Student: The target is the Sm-like protein LSM8 from Arabidopsis thaliana.

Target sequence: MAATTGLETLVDQIISVITNDGRNIVGVLKGFDQATNIILDESHERVFSTKEGVQQHVLGLYIIRGDNIGVIGELDEELDASLDFSKLRAHPLKPVVH

Starting binder: PPPDDYGLPVKPDKESLLALAESVKDEDPSLFNMIWALLLALGLIDGEELEIMEEYINRPSRVVTSGGRVIEFYKDEDGNKVVRV

In silico complex, binder last:
């Protein structure tokens, strides 16, 4: 079933993670375990606001605990490259409600 | 504890990764195993060093790493802690 092997296909791919506290972390998936703890390389946080463009804060090699993950998805690199982060405005992400 | 950092930032060198592993080994054994798998995946340790750490494996786990490599931490039939690469 496709849902049972999702993370394995994402290893070595650029992924976007939305955390339970509402952060967006983007990086290359370098590993995961059965608890969905993940390791990202070349990662950064993206911060959205209504007043300025998207801010990107470099994190580098970064481990995210599985219980802190809200959403994981593959980054659409073509679409992402087309965005002008200096002009993009959006409300900050809200914490994930469970 | 106040969250000034969402995750666990990691310096990609052997000393830093070993220190991080030591800091979590009692409270988060699966994360401990993941850090050791990362050490192997980064080429910072070899199979001999991985065998030495087997005394610290406290929870069975399976880590899928770069290139599709699978590293398993488990106890064998005799109760010995084993790392399978």
């Amino acid at each position: 079933m496709a849902a049972t092997t999702g993370l394995e296909t994402l290893v070595d791919q650029i992924i976007s993670v939305i955390t339970n506290d509402g952060r967006n972390i983007v990086g290359v998936l370098k590993g995961f375990d059965q608890a969905t703890n993940i390791i990202l390389d070349e990662s950064h946080e993206r911060v959205f606001s209504t007043k300025e463009g998207v801010q990107q804060h470099v994190l580098g090699l970064y481990i995210i605990r599985g219980d802190n993950i809200g959403v994981i998805g593959e980054l659409d690199e073509e679409l992402d490259a087309s965005l002008d982060f200096s002009k993009l405005r959006a409300h900050p992400l809200k914490p994930v409600v469970h | 504890p106040p969250p000034d950092d969402y995750g666990l930032p990691v310096k990609p060198d052997k000393e830093s990764l070993l220190a991080l592993a030591e800091s979590v080994k009692d409270e988060d054994p699966s994360l401990f195993n993941m850090i050791w798998a990362l050490l192997l995946a980064l080429g910072l340790i070899d199979g001999e060093e991985l065998e030495i750490m087997e005394e610290y494996i406290n929870r069975p786990s399976r880590v899928v790493t770069s290139g599709g490599r699978v590293i398993e931490f488990y106890k064998d039939e005799d109760g010995n802690k084993v790392v399978r690469v």

All structures and binding effects here are computed predictions, not measurements.

What does L8W/M34G do to the binder?

Tutor: Binder L8 shares a backbone hydrogen bond with target I63, while M34 rests against target F32, D33, N37, I38 and I39. The mutant ranks far lower than the start, which remains our reference, the best design so far. It cannot be placed reliably on the target. Glycine probably empties a packing site and loosens the binder's second helix, though the tryptophan may contribute.

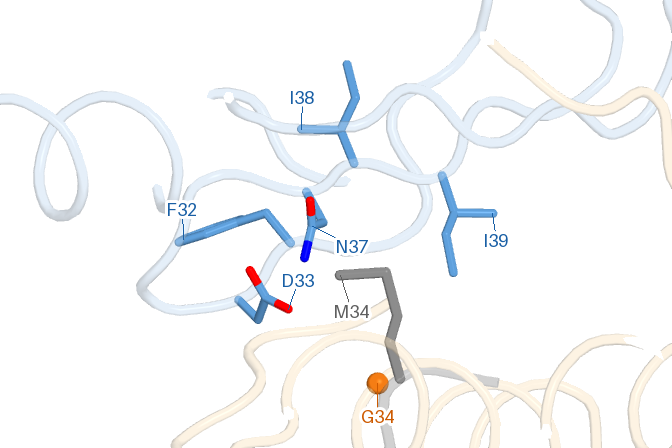
M34G beside target F32, D33, N37, I38 and I39, with the old side chain gray, the new orange and target residues blue. Throughout, dashed lines are the polar contacts of just the one model drawn; the text goes by what most predictions agree on, which may be fewer bonds.

Student: What about G67R, in a loop whose backbone hydrogen-bonds to target D12?

Tutor: Predicted binding is reduced. R67 loses that bond and only grazes D12. The loop may need a conformation that glycine adopts more easily.

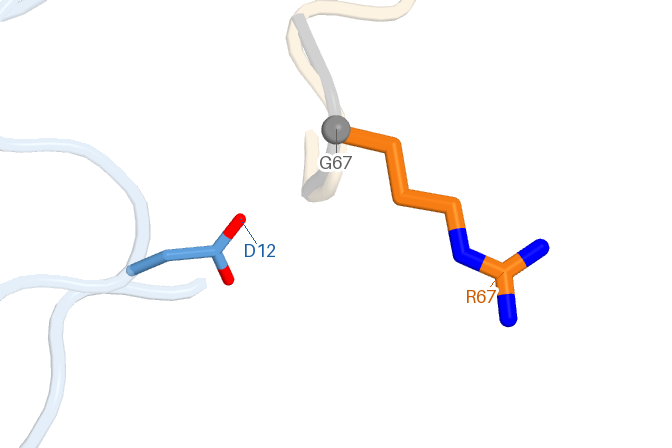
G67R beside target D12.

Student: Binder V10 lies against target L61 and pairs with its backbone. How does V10I fare?

Tutor: It ranks about level, so the reference stays. Isoleucine keeps both contacts and reaches target I63, but the extra carbon seems to add little.

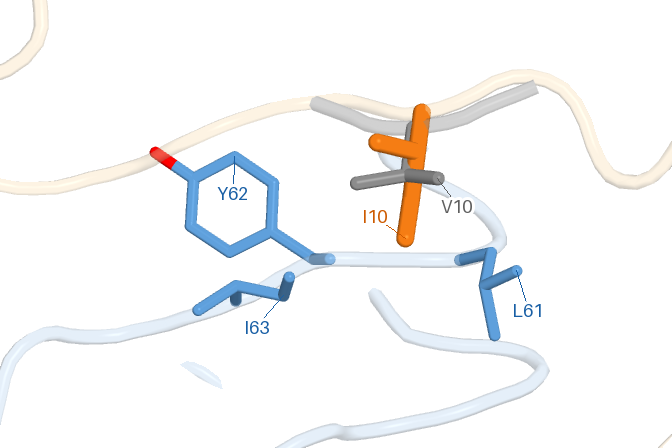
V10I with target L61, Y62 and I63.

Student: And T65F, in the second strand, where threonine brushes target V11, K30 and G31?

Tutor: This is a better predicted binder and becomes the reference. F65 packs against target I39, suggesting that a nonpolar side chain suits this patch. Elsewhere, binder D4 gains a salt bridge to target R23, while G67 loses its bond to target D12, so that bond appears dispensable.

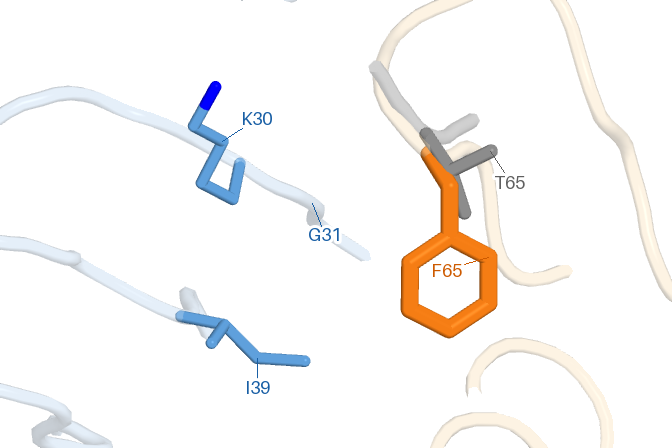
T65F with target K30, G31 and I39.

Student: What happens with D4E/F65R?

Tutor: Binder D4 bonds to target R23 and Y62, and F65 covers target I39. Predicted binding is greatly reduced. Neither new residue holds a steady contact, and binder V64 loses its backbone pairing and packing with target F32. A charge at 65 plausibly disturbs this strand, but the two edits are not separated.

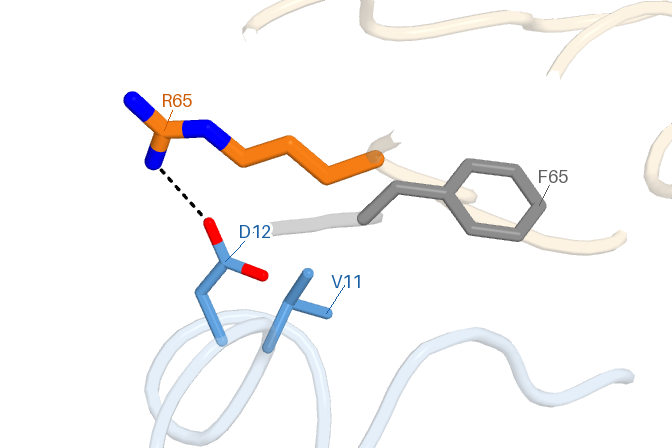
F65R near target V11 and D12, with the old binder overlaid on the new pose.

Student: How about D28S/S30L? Binder D28 forms a salt bridge with target R65, and S30, in the second helix, skims target D33, A35 and N37.

Tutor: The mutant ranks higher, and both edits join the reference. S28 gives up the salt bridge, and L30 touches the target only lightly. However, binder Y6 gains a backbone bond with target R65, and M34 reaches target I63. The benefit may come from the interface settling differently, and neither edit can be credited alone.

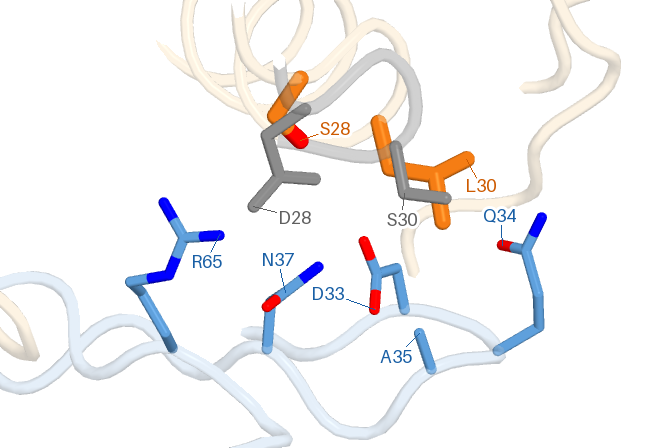
D28S/S30L with target D33, Q34, A35, N37 and R65.

Student: Binder V10 now contacts target L61, Y62 and I63, while L30 grazes target D33 to A35 and N37. What does V10I/L30A do?

Tutor: Predicted binding is essentially unchanged, and neither edit is kept. I10 has the same partners, and A30 remains peripheral. Leucine's bulk at 30 therefore seems unnecessary.

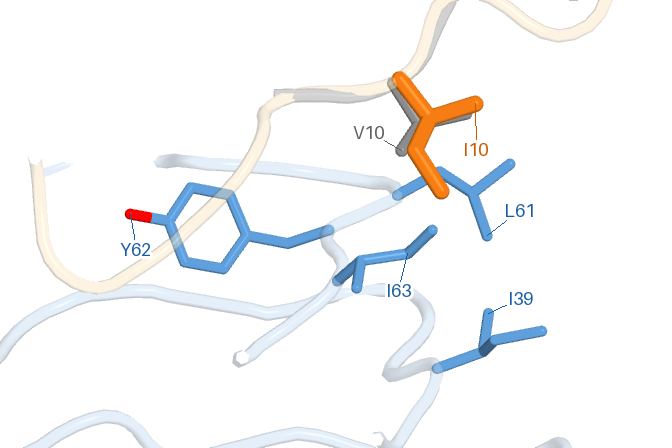
V10I with target I39, L61, Y62 and I63.

Student: And M34E/V63L?

Tutor: Binder M34 sits against target F32, D33, N37, I39 and I63, whereas V63 hardly meets target F32 and D33. This is a far poorer predicted binder, with no dependable bound arrangement. Glutamate would put a negative charge among nonpolar groups and beside target D33. That is the likelier cause, although V63L is not excluded.

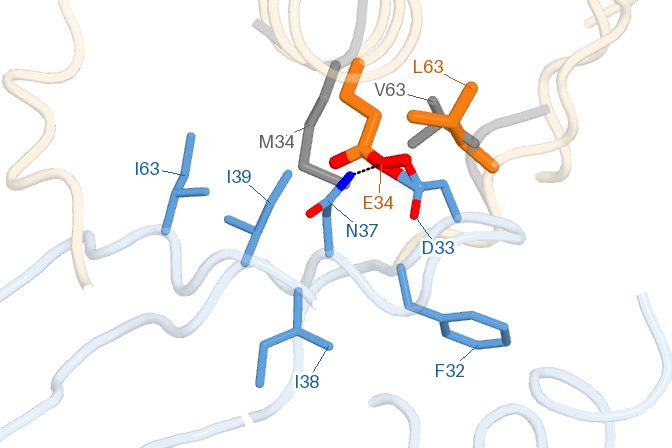
M34E/V63L with target F32, D33, N37, I38, I39 and I63.

Student: What of L40Y/G47E, in the second and third helices, where neither residue steadily touches the target?

Tutor: Predicted binding is improved, making this the reference. The new residues also lack steady target contacts. Binder Y6 gains a backbone hydrogen bond to target N68, while E27 loses a salt bridge to target R65 and M34 loses target I63. These contacts do not clearly explain the gain.

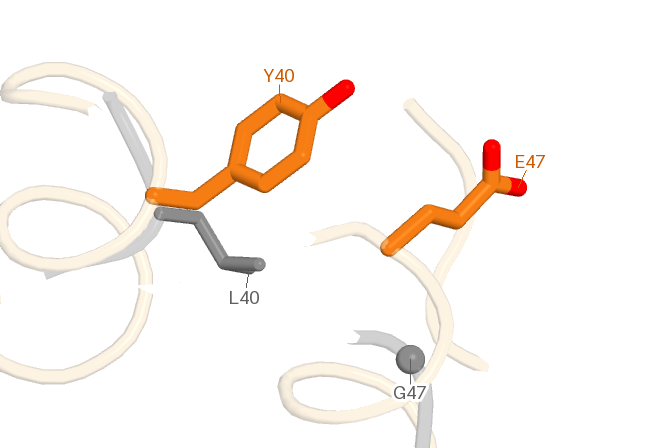
L40Y/G47E, with no target residue close enough to draw.

Student: Binder F65 now lies across target K30, G31 and I39. How does F65I compare?

Tutor: It ranks about the same, so F65 stays. I65 only brushes target V11, K30 and G31, but binder S66 gains hydrogen bonds to target D12 and the K30 backbone. These may offset the lost packing, so a ring does not seem essential.

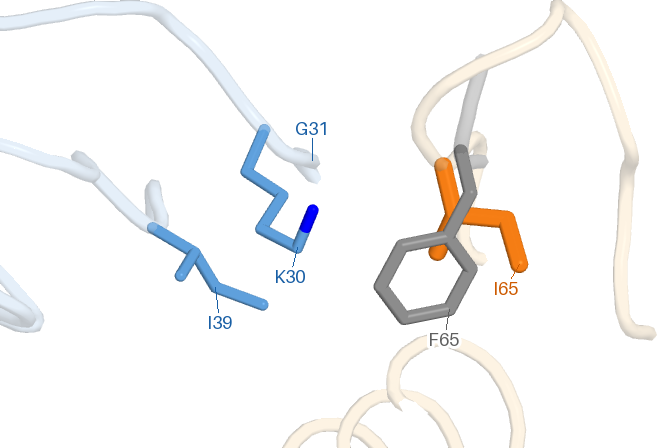
F65I with target K30, G31 and I39.

Student: What about L38P, where leucine reaches from the second helix to target I39?

Tutor: The mutant ranks far lower. P38 makes no lasting target contact. Proline lacks the backbone hydrogen needed for helical bonding, so it probably distorts the helix that also carries M34.

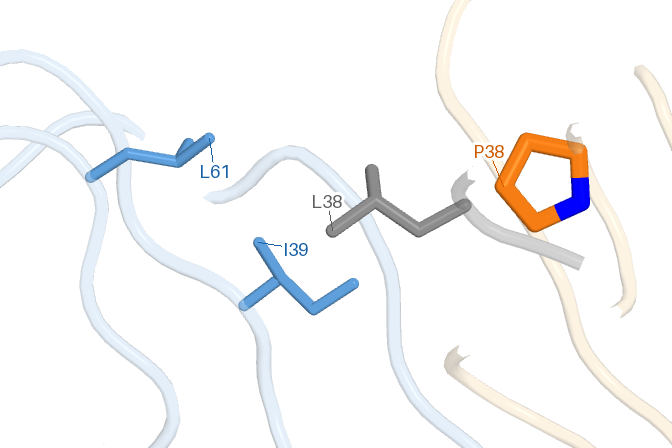
L38P with target I39 and L61.

Student: And P1E/S66Y? Binder P1 has no stable contact, and S66 lightly touches target V11, D12 and K30.

Tutor: That is a poorer predicted binder. E1 stays free, while Y66 packs against target K30 and pairs with its backbone. Binder Y6 loses its bond to target N68. The cause is unclear, but added local contacts evidently do not guarantee a higher rank.

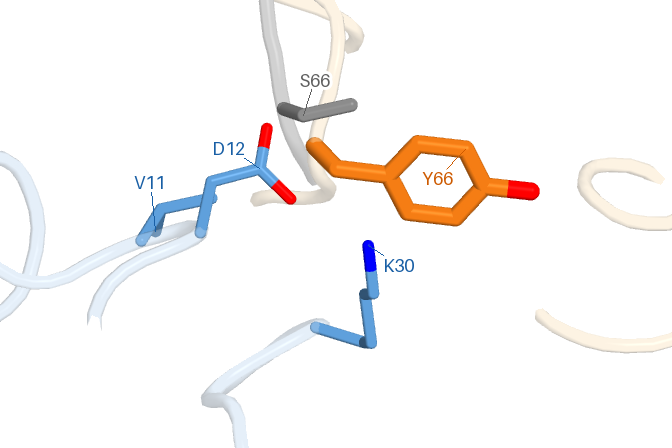
S66Y with target V11, D12 and K30.

Student: How does V10I/V82I do, given that V10 meets target L61, Y62 and I63, and V82, in the fourth strand, has no steady target partner?

Tutor: Predicted binding is about unchanged, and the reference stands. I10 keeps those contacts and I82 gains none. Binder Y6 again loses its bond to target N68, so that loss alone is unlikely to explain the previous result.

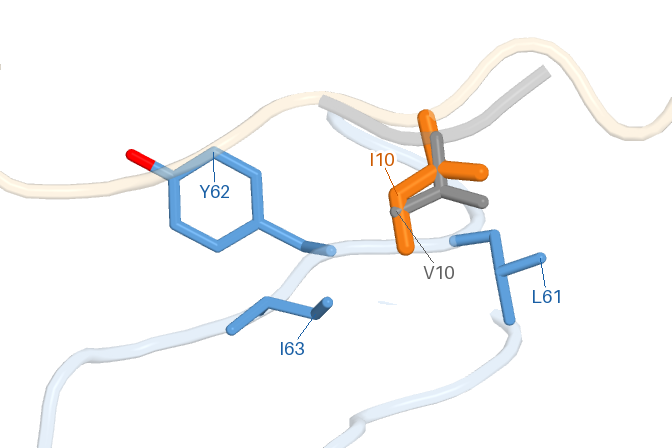
V10I beside target L61, Y62 and I63.

Student: What does L30I/S61Q do?

Tutor: Binder L30 skims target D33 to A35 and N37, and S61 just reaches target Q34. The mutant ranks lower. I30 remains peripheral and Q61 hydrogen-bonds to target D33, but the binder shifts. Although its D4 and D5 find new contacts, L8 loses backbone pairing with target I63, and P9 leaves target Y62. Displacing this first strand may cost more than the new contacts return.

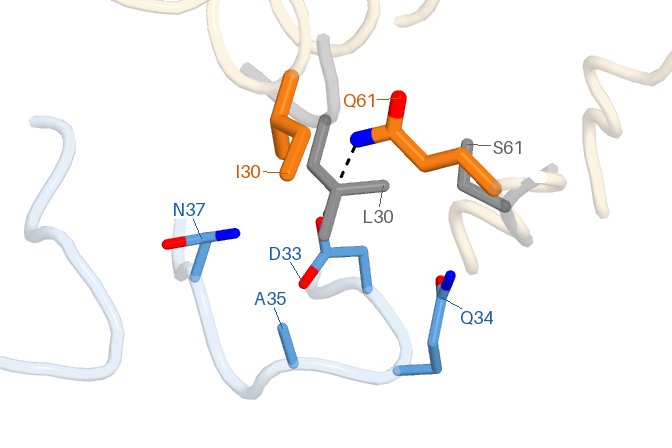
L30I/S61Q with target D33, Q34, A35 and N37.

Student: And P9A/L38K, where P9 rests on target Y62 and L38 on target I39?

Tutor: It ranks roughly level and is not kept. Both replacements retain those partners. Binder D4 gains bonds to target R23 and Y62, while V10 loses some packing. Unlike proline, lysine suits a helix, and its carbon chain can probably stand in for leucine with the charge left exposed.

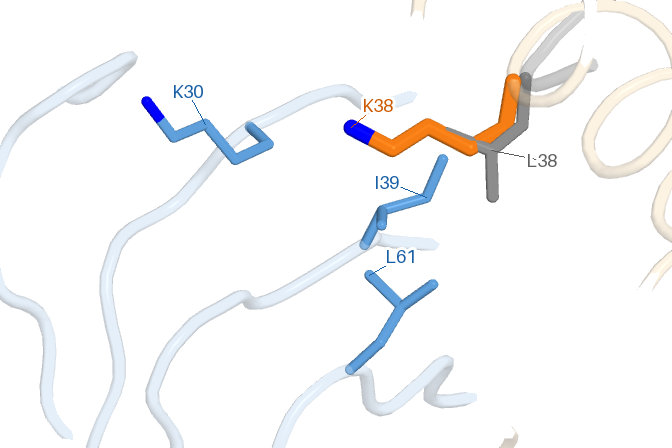
L38K with target K30, I39 and L61.

Student: What about V10I/M34R?

Tutor: Binder V10 contacts target L61 to I63, and M34 contacts target F32, D33, N37 and I39. Predicted binding is sharply reduced, and no trustworthy complex emerges. Since V10I is neutral elsewhere, M34R is the likely cause. This site seems to tolerate positive charge no better than negative.

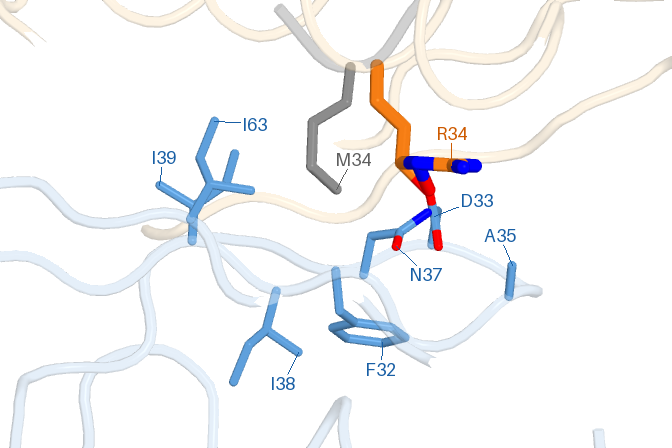
M34R with target F32, D33, A35, N37, I38, I39 and I63.

Student: Which design ranks highest overall?

Tutor: The one carrying D28S/S30L/L40Y/G47E/T65F. It is a far better predicted binder than the start, with a confidently modelled interface.

Final binder: PPPDDYGLPVKPDKESLLALAESVKDESPLLFNMIWALLYALGLIDEEELEIMEEYINRPSRVVFSGGRVIEFYKDEDGNKVVRV

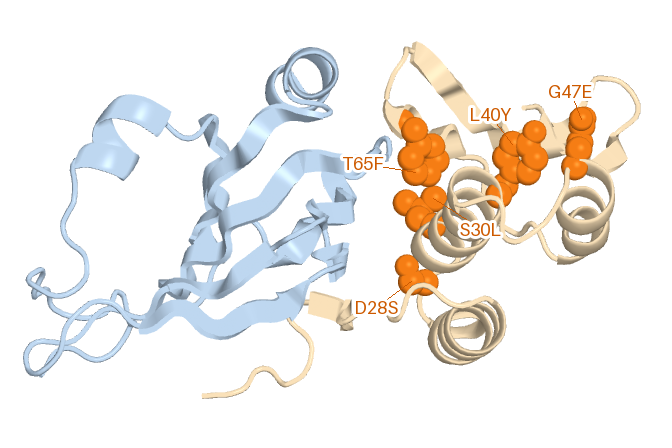
The whole final complex, with the target pale blue, the binder pale orange and side chains that differ from the start as orange spheres.

Student: So what does this target want from a binder?

Tutor: The predictions favor backbone pairing at two sites, supported by nonpolar packing. Binder L8 and V10 pair with target I63 and L61, and binder V64 pairs with target F32, helped by backbone bonds from P60 and R62 to target Q34. Binder Y6 nestles among target T19, R23, I25, Y62 and N68 and hydrogen-bonds to target E45, though no mutant tests it.

Among binder side chains, they favor methionine at 34, against target F32 and I39, and a nonpolar residue such as phenylalanine or isoleucine at 65. Position 38 suits a helix-compatible chain that reaches target I39, and position 10 accepts valine or isoleucine. D28S/S30L and L40Y/G47E are favored as pairs, despite little direct contact.

They argue against glycine or charge at 34, arginine at 65 or 67, proline at 38, and edits that dislodge the paired strands. The warnings at 34 and 65 are less certain, because they rest on mutants with two edits.